The target is a plasmid stabilization protein from Flavobacteriaceae: MSEVKKIIWTSEAKNQLKTIFNYYKERSVQGANNLKNDILEVTGKVHFREQYQKDEIEPEYRKIIIRNYKILYREEDLIVYIIKVISIKRDFTSQL

The starting minibinder: DAEKFLRLLDKVNEVGYAKDLETFRRIARQIIDSVNKTAIRVAFEKAKRAGLVKEYIEVVEEGVKKYPGLKDLLEEFRKYLQ

Predicted starting complex, target first:
């Protein structure tokens, strides 16, 4: 099984991280810390080509689920490009 | 600040793919200077895959002199060599 040579967080993914981080920074120090740790852990766990399954909604991407986030990535030449970080949604529809 | 975290994430992503040993040590020192234990552990995993475990542990040893709270991590990493 071929090993991933590099992981690149795209500008779009970084902007989404910044948005989520800034949301928690004002509301929950623990939420902001969890995000940082989760994202760092993700970059340490991606090792092999095709390691994670394709996303059902956007099948051109593969998905990593962590806590309440879906991380979407694409592979090219053993380089992983992290394209999106999105909330799995939730609870805003039941509580607002 | 979110920018500080994003810069740390970039360093952790790049440390395992550094082009030469000097670059590896420079980036590893920057990660250790963050005193972020999660980032330091993840960088160790990347050092393992790059075949640079001994080199990374040397940088952690330097770091413990400056940040004694990292000694538990250093002991953890040394067990990998046993």
């Amino acid at each position: 099984m071929s090993e991933v040579k590099k992981i690149i967080w795209t500008s779009e993914a970084k902007n989404q991280l910044k948005t989520i981080f800034n949301y928690y920074k004002e509301r929950s120090v623990q939420g902001a810390n969890n995000l940082k740790n989760d994202i760092l852990e993700v970059t340490g766990k991606v090792h092999f080509r095709e390691q994670y399954q394709k996303d059902e909604i956007e099948p051109e991407y593969r998905k990593i689920i962590i806590r309440n986030y879906k991380i979407l990535y694409r592979e090219e030449d053993l380089i992983v490009y992290i394209i999106k970080v999105i909330s799995i949604k939730r609870d805003f529809t039941s509580q607002l | 600040d979110a920018e500080k975290f994003l810069r740390l994430l970039d360093k952790v992503n790049e440390v395992g793919y550094a082009k030469d040993l000097e670059t590896f040590r420079r980036i590893a020192r920057q990660i250790i200077d963050s005193v972020n234990k999660t980032a330091i552990r993840v960088a160790f995993e990347k050092a393992k895959r790059a075949g640079l475990v001994k080199e990374y542990i040397e940088v952690v040893e330097e770091g413990v002199k400056k940040y004694p709270g990292l000694k538990d991590l250093l002991e953890e990493f040394r067990k990998y060599l046993q």

Every structure here is predicted, and each change in binding reflects a model's assessment of the interface, not a measurement.

Problem: The binder's loop residue Tyr17 rests against target Lys5 and Lys6, while Asn36, in another loop, grazes target Leu40. What does Tyr17→Ser/Asn36→Asp do?

Solution: The mutant outperforms the start in silico and becomes the working design. Ser17 only brushes the lysines, but Asp36 forms a salt bridge with target Lys36. That charge pairing plausibly helps, though neither substitution is tested alone.

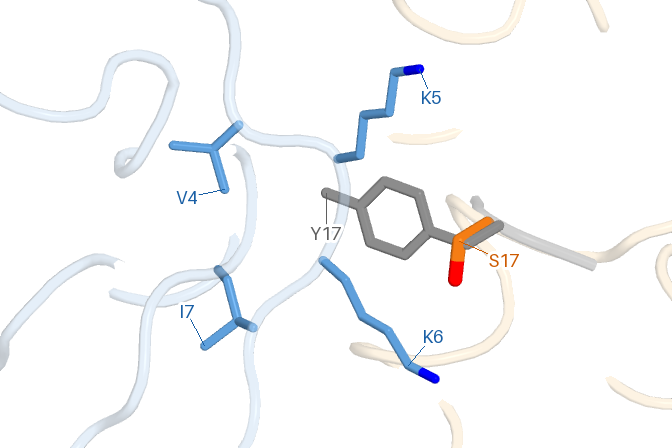
Tyr17→Ser beside target Lys5 and Lys6, with the old side chain gray, the new one orange and target residues blue. These views use one predicted model apiece and draw its polar contacts as dashes; the text counts only contacts that most of the models share.

Problem: Binder Asp10, in helix 1, pairs with target Lys14, as Asp36 does with target Lys36. How does Asp10→Ser/Asp36→Gly fare?

Solution: Predicted binding is about level, so the working design stays. Both salt bridges vanish, perhaps offset by new contacts, including a hydrogen bond from binder Asn13 to target Trp9.

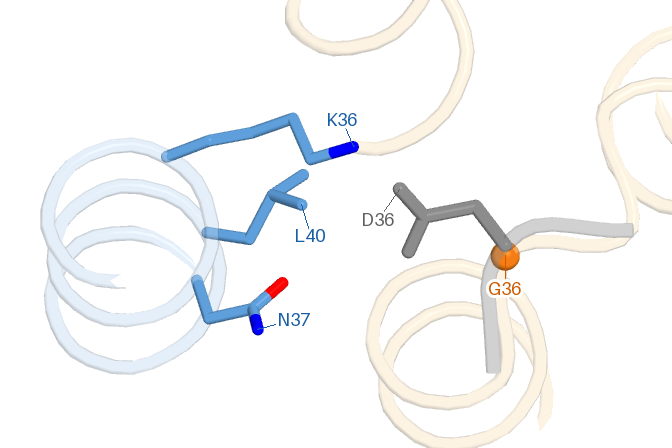
Asp36→Gly near target Lys36, Asn37 and Leu40.

Problem: Leu9, in the binder's helix 1, nestles against target Trp9, Ile39 and Leu40, and Ala39, in helix 3, skims that same Leu40. What about Leu9→Ala/Ala39→Ser?

Solution: This is a far poorer predicted binder. Ser39 remains peripheral, while Ala9 hardly reaches target Leu40 and Thr43. Alanine probably leaves the hydrophobic patch underfilled.

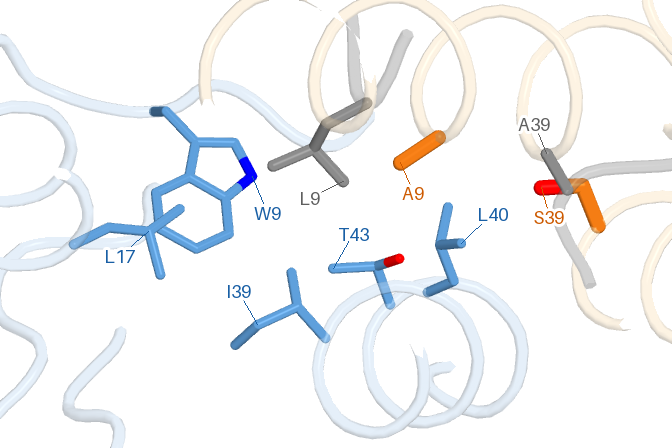
Leu9→Ala/Ala39→Ser with target Trp9, Ile39 and Leu40.

Problem: Binder Glu3, in helix 1, pairs with target Lys18. Binder Arg49, in helix 3, makes a salt bridge to target Glu3 and a hydrogen bond to target His47. What follows from Glu3→Arg/Arg49→Lys?

Solution: The mutant underperforms badly in silico, with no reliable placement on the target. Repulsion between Arg3 and target Lys18 is one possible cause.

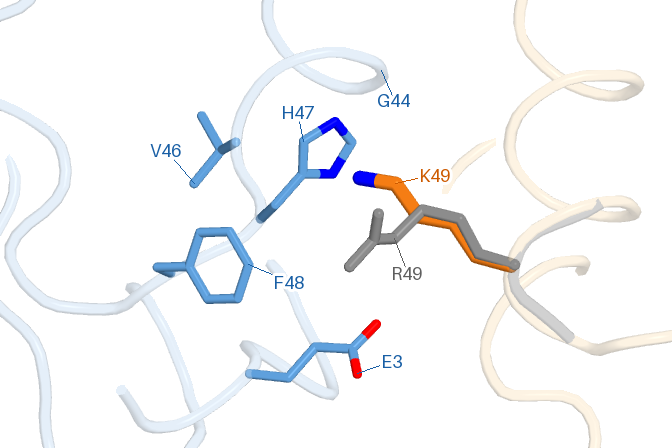
Arg49→Lys, overlaid on the working design's pose, near target Glu3 and His47.

Problem: Ala2, in the binder's helix 1, lies against target Phe21, while Arg49 engages target Glu3 and His47. How does Ala2→Arg/Arg49→Gln compare?

Solution: Predicted binding falls sharply, and the pose is uncertain. A long, charged arginine may fit poorly beside the aromatic ring, but glutamine also gives up a charge pair.

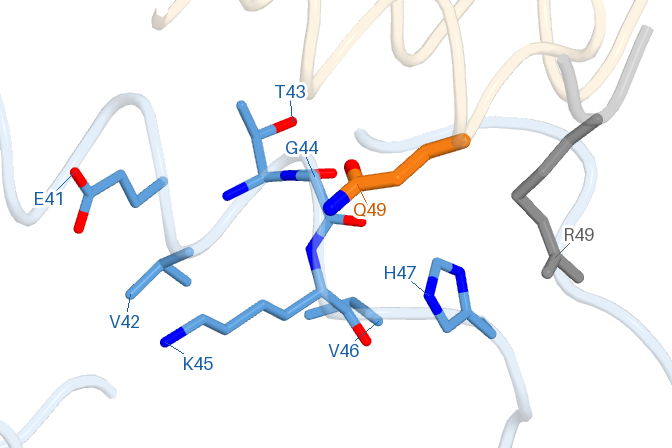
Arg49→Gln, superimposed on the earlier pose, near target Gly44 and His47.

Problem: Leu6, in the binder's helix 1, touches target Lys14, Leu17 and Lys18, the last also paired with binder Glu3. What does Glu3→Leu/Leu6→Phe change?

Solution: It yields a poorer predicted binder. Leu3 makes no lasting contact, and Phe6 keeps target Leu17 and Lys18 but loses Lys14. Either the missing salt bridge or the bulkier ring could be responsible.

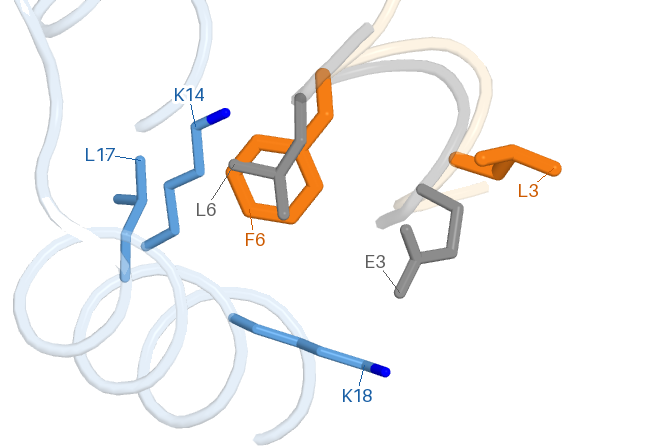
Glu3→Leu/Leu6→Phe with target Lys14, Leu17 and Lys18.

Problem: Binder Val42, in helix 3, meets target Leu40 and Glu41, and Leu9 covers the patch around target Trp9. What comes of Leu9→Ala/Val42→Met?

Solution: In silico, it underperforms by a wide margin. Met42 reaches target Glu41, Gly44 and Lys45, but Ala9 contacts only Thr43. Losing leucine's bulk again looks costly.

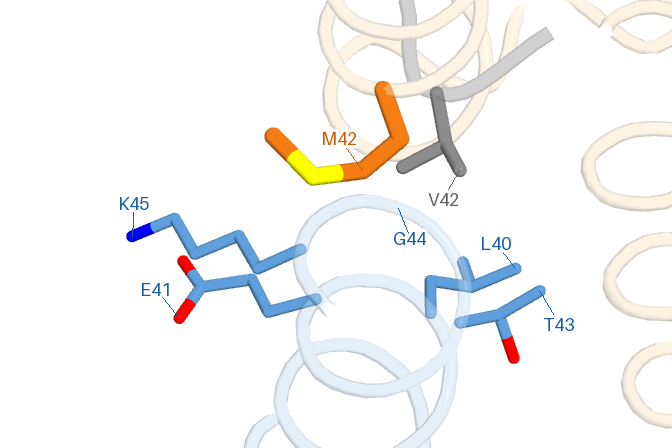
Val42→Met among target Glu41, Gly44 and Lys45.

Problem: Asn13, in the binder's helix 1, sits against target Thr43, and Arg49 against target Glu3 and His47. Where does Asn13→Arg/Arg49→Gln lead?

Solution: To a much poorer predicted binder that cannot be placed with confidence. Arg13 may crowd its site, although Gln49, shared with an earlier poor mutant, is also suspect.

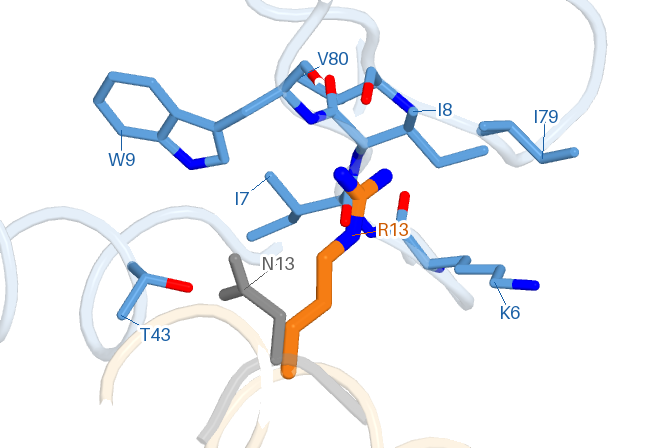
Asn13→Arg, laid onto the earlier pose, near target Ile7, Trp9 and Thr43.

Problem: Binder Phe5, in helix 1, contacts target Leu17, Phe21, Lys36 and Ile39. Binder Lys46, in helix 3, hydrogen-bonds to the backbone of target Thr43. What about Phe5→Asn/Lys46→Pro?

Solution: The mutant heavily underperforms in silico and has no dependable pose. Asparagine removes a large nonpolar surface and proline tends to break helices, so either could do the damage.

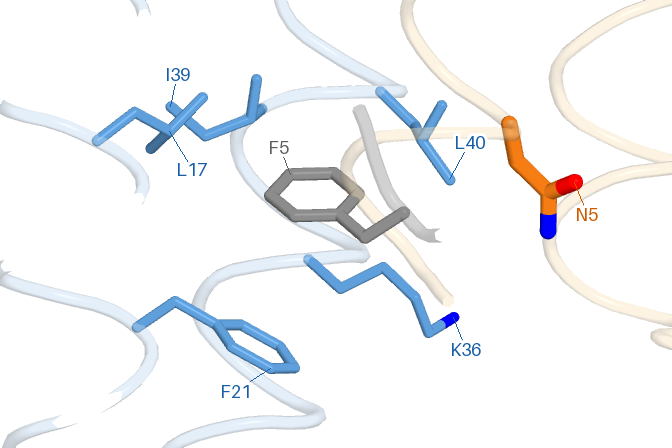
Phe5→Asn, overlaid on the earlier pose, with target Leu17, Phe21 and Ile39.

Problem: Val12, in the binder's helix 1, lightly touches target Leu40 and Thr43, while Arg49 holds target Glu3 and His47. How does Val12→Ile/Arg49→Lys perform?

Solution: It roughly ties in silico and is not kept. Ile12 settles against target Leu40, and Lys49 trades arginine's contacts for a hydrogen bond to the backbone of target Val4. Lysine seems tolerable here, which points toward Arg3 as the trouble in Glu3→Arg/Arg49→Lys.

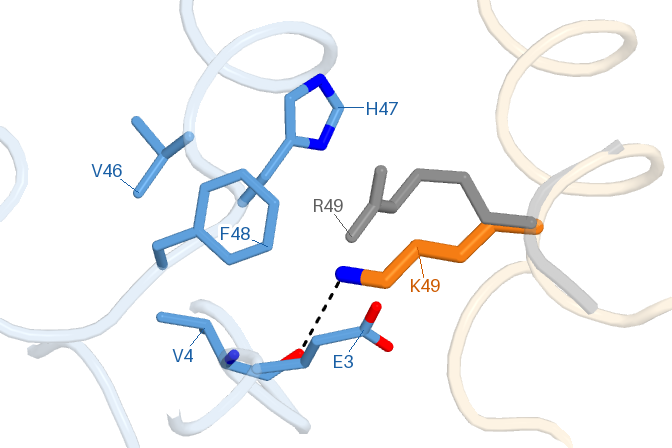
Arg49→Lys with target Glu3, Val4 and His47.

Problem: Binder Ser17 grazes target Lys5 and Lys6, and Arg49 offers target Glu3 an opposite charge. What happens with Ser17→Thr/Arg49→Glu?

Solution: Predicted binding hardly moves, and the working design stands. Thr17 stays marginal, while Glu49 hydrogen-bonds to target His47 without the salt bridge. A positive charge at position 49 appears dispensable.

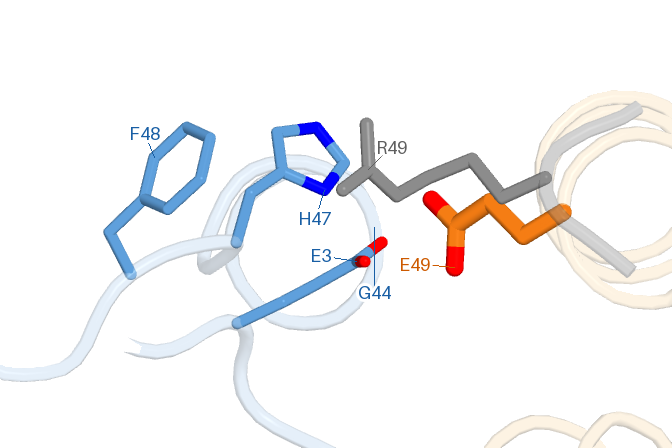
Arg49→Glu beside target Glu3, His47 and Phe48.

Problem: Binder Leu9 lies on target Trp9, Ile39 and Leu40, and binder Lys46 bonds to target Thr43. What is the effect of Leu9→Ala/Lys46→Glu?

Solution: The result is a far poorer predicted binder. Ala9 reaches only target Thr43, and Glu46 loses the hydrogen bond. All three Ala9 mutants also lose the bridge from Asp10 to target Lys14, suggesting that leucine helps seat helix 1.

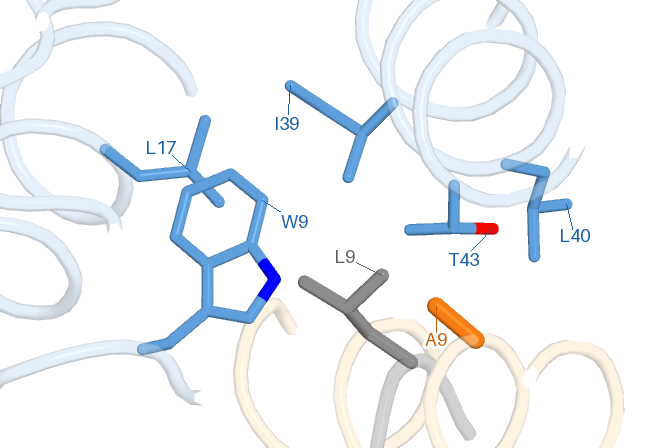
Leu9→Ala facing target Trp9, Ile39 and Thr43.

Problem: Binder Thr38, in helix 3, hydrogen-bonds to target Asn37 and leans on Leu40 and Glu41, while binder Asn13 touches target Thr43. How does Asn13→Ser/Thr38→Ser do?

Solution: It underperforms severely in silico, leaving the pose unresolved. Serine retains threonine's hydroxyl but is smaller than both original residues, so lost packing is a reasonable guess.

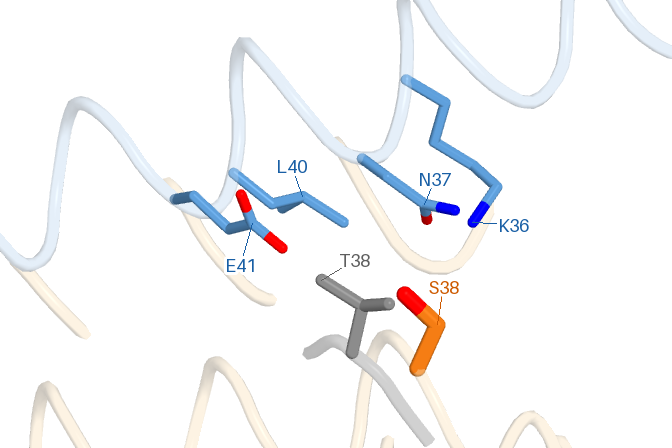
Thr38→Ser, superimposed on the earlier pose, near target Asn37, Leu40 and Glu41.

Problem: Together, binder Leu6 and Leu9 cover target Trp9, Leu17, Ile39 and Leu40. What does Leu6→Tyr/Leu9→Arg bring?

Solution: Predicted binding is much weaker, and no trustworthy pose emerges. Burying a charge among hydrophobic residues is probably expensive, and tyrosine may add crowding.

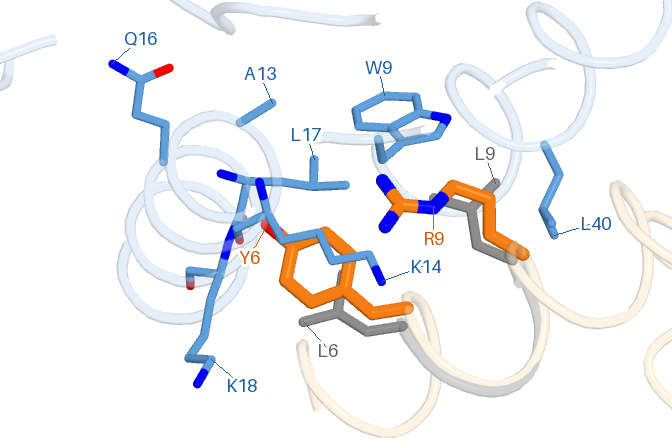
Leu6→Tyr/Leu9→Arg, laid onto the earlier pose, with target Trp9, Lys14 and Leu17.

Problem: Binder Glu3 pairs with target Lys18, and the ring of Phe5 spans target Leu17, Phe21, Lys36 and Ile39. What about Glu3→Ser/Phe5→Leu?

Solution: This mutant is a far poorer predicted binder, with no clear placement. Serine cannot make the salt bridge and leucine may not fill the ring's space, but their effects cannot be separated.

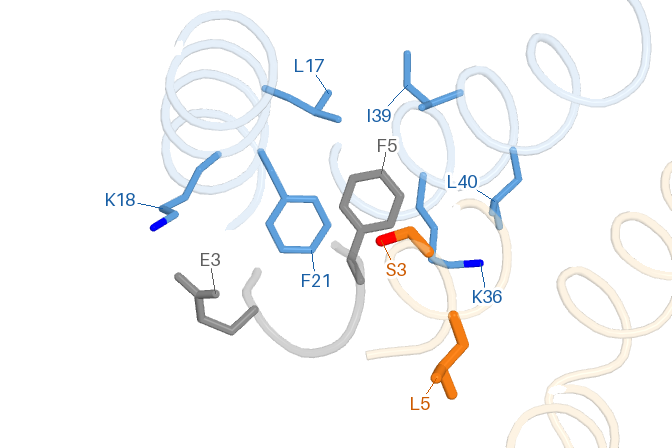
Glu3→Ser/Phe5→Leu, overlaid on the earlier pose, with target Lys18, Phe21 and Ile39.

Problem: Binder Glu3 bridges to target Lys18, and binder Arg49 engages target Glu3 and His47. How does Glu3→Asp/Arg49→Phe fare?

Solution: It outperforms the working design in silico and replaces it. Asp3 preserves the salt bridge, while Phe49 lies against target Glu3, His47 and Phe48. Aromatic packing may suit this loop surface, though the shorter acid could also contribute.

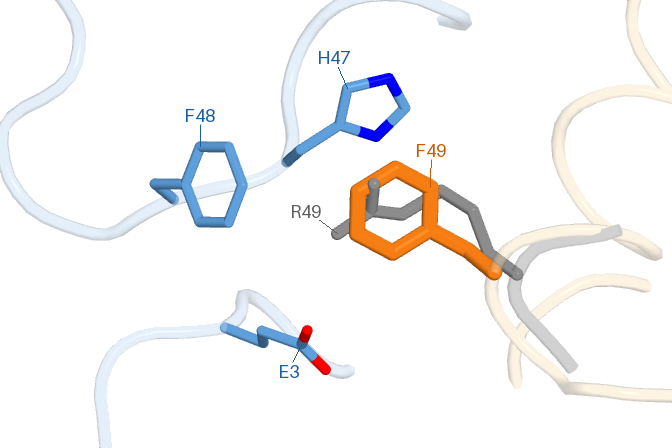
Arg49→Phe with target Glu3, His47 and Phe48.

The best design overall carries Glu3→Asp/Tyr17→Ser/Asn36→Asp/Arg49→Phe and is a far better predicted binder than the start, with a confidently modelled interface.

Its sequence: DADKFLRLLDKVNEVGSAKDLETFRRIARQIIDSVDKTAIRVAFEKAKFAGLVKEYIEVVEEGVKKYPGLKDLLEEFRKYLQ

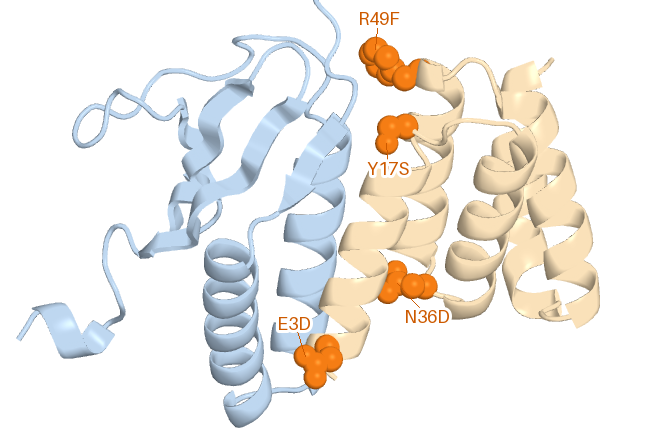
The whole complex, with the target pale blue, the binder pale orange and side chains that differ from the start as orange spheres.

For this target, the predictions favor a hydrophobic face on the binder's helix 1, with Phe5, Leu6 and Leu9 covering target Trp9, Leu17, Phe21, Ile39 and Leu40. Around it, acids at binder positions 3, 10 and 36 meet target Lys18, Lys14 and Lys36. Every mutant lacking the acid at 3 does worse, always alongside another substitution, whereas the other two can be lost together with little predicted change.

The favored design also keeps polar Asn13, Thr38 and Lys46 for hydrogen bonds to target Thr43 and Asn37. Binder position 49 tolerates either charge, but the best design puts an aromatic ring there, beside target His47 and Phe48. With the caution that all substitutions come in pairs, the predictions argue against shrinking binder Phe5, Leu9 or Thr38, enlarging Leu6, placing arginine at 2, 3, 9 or 13, and putting proline in helix 3.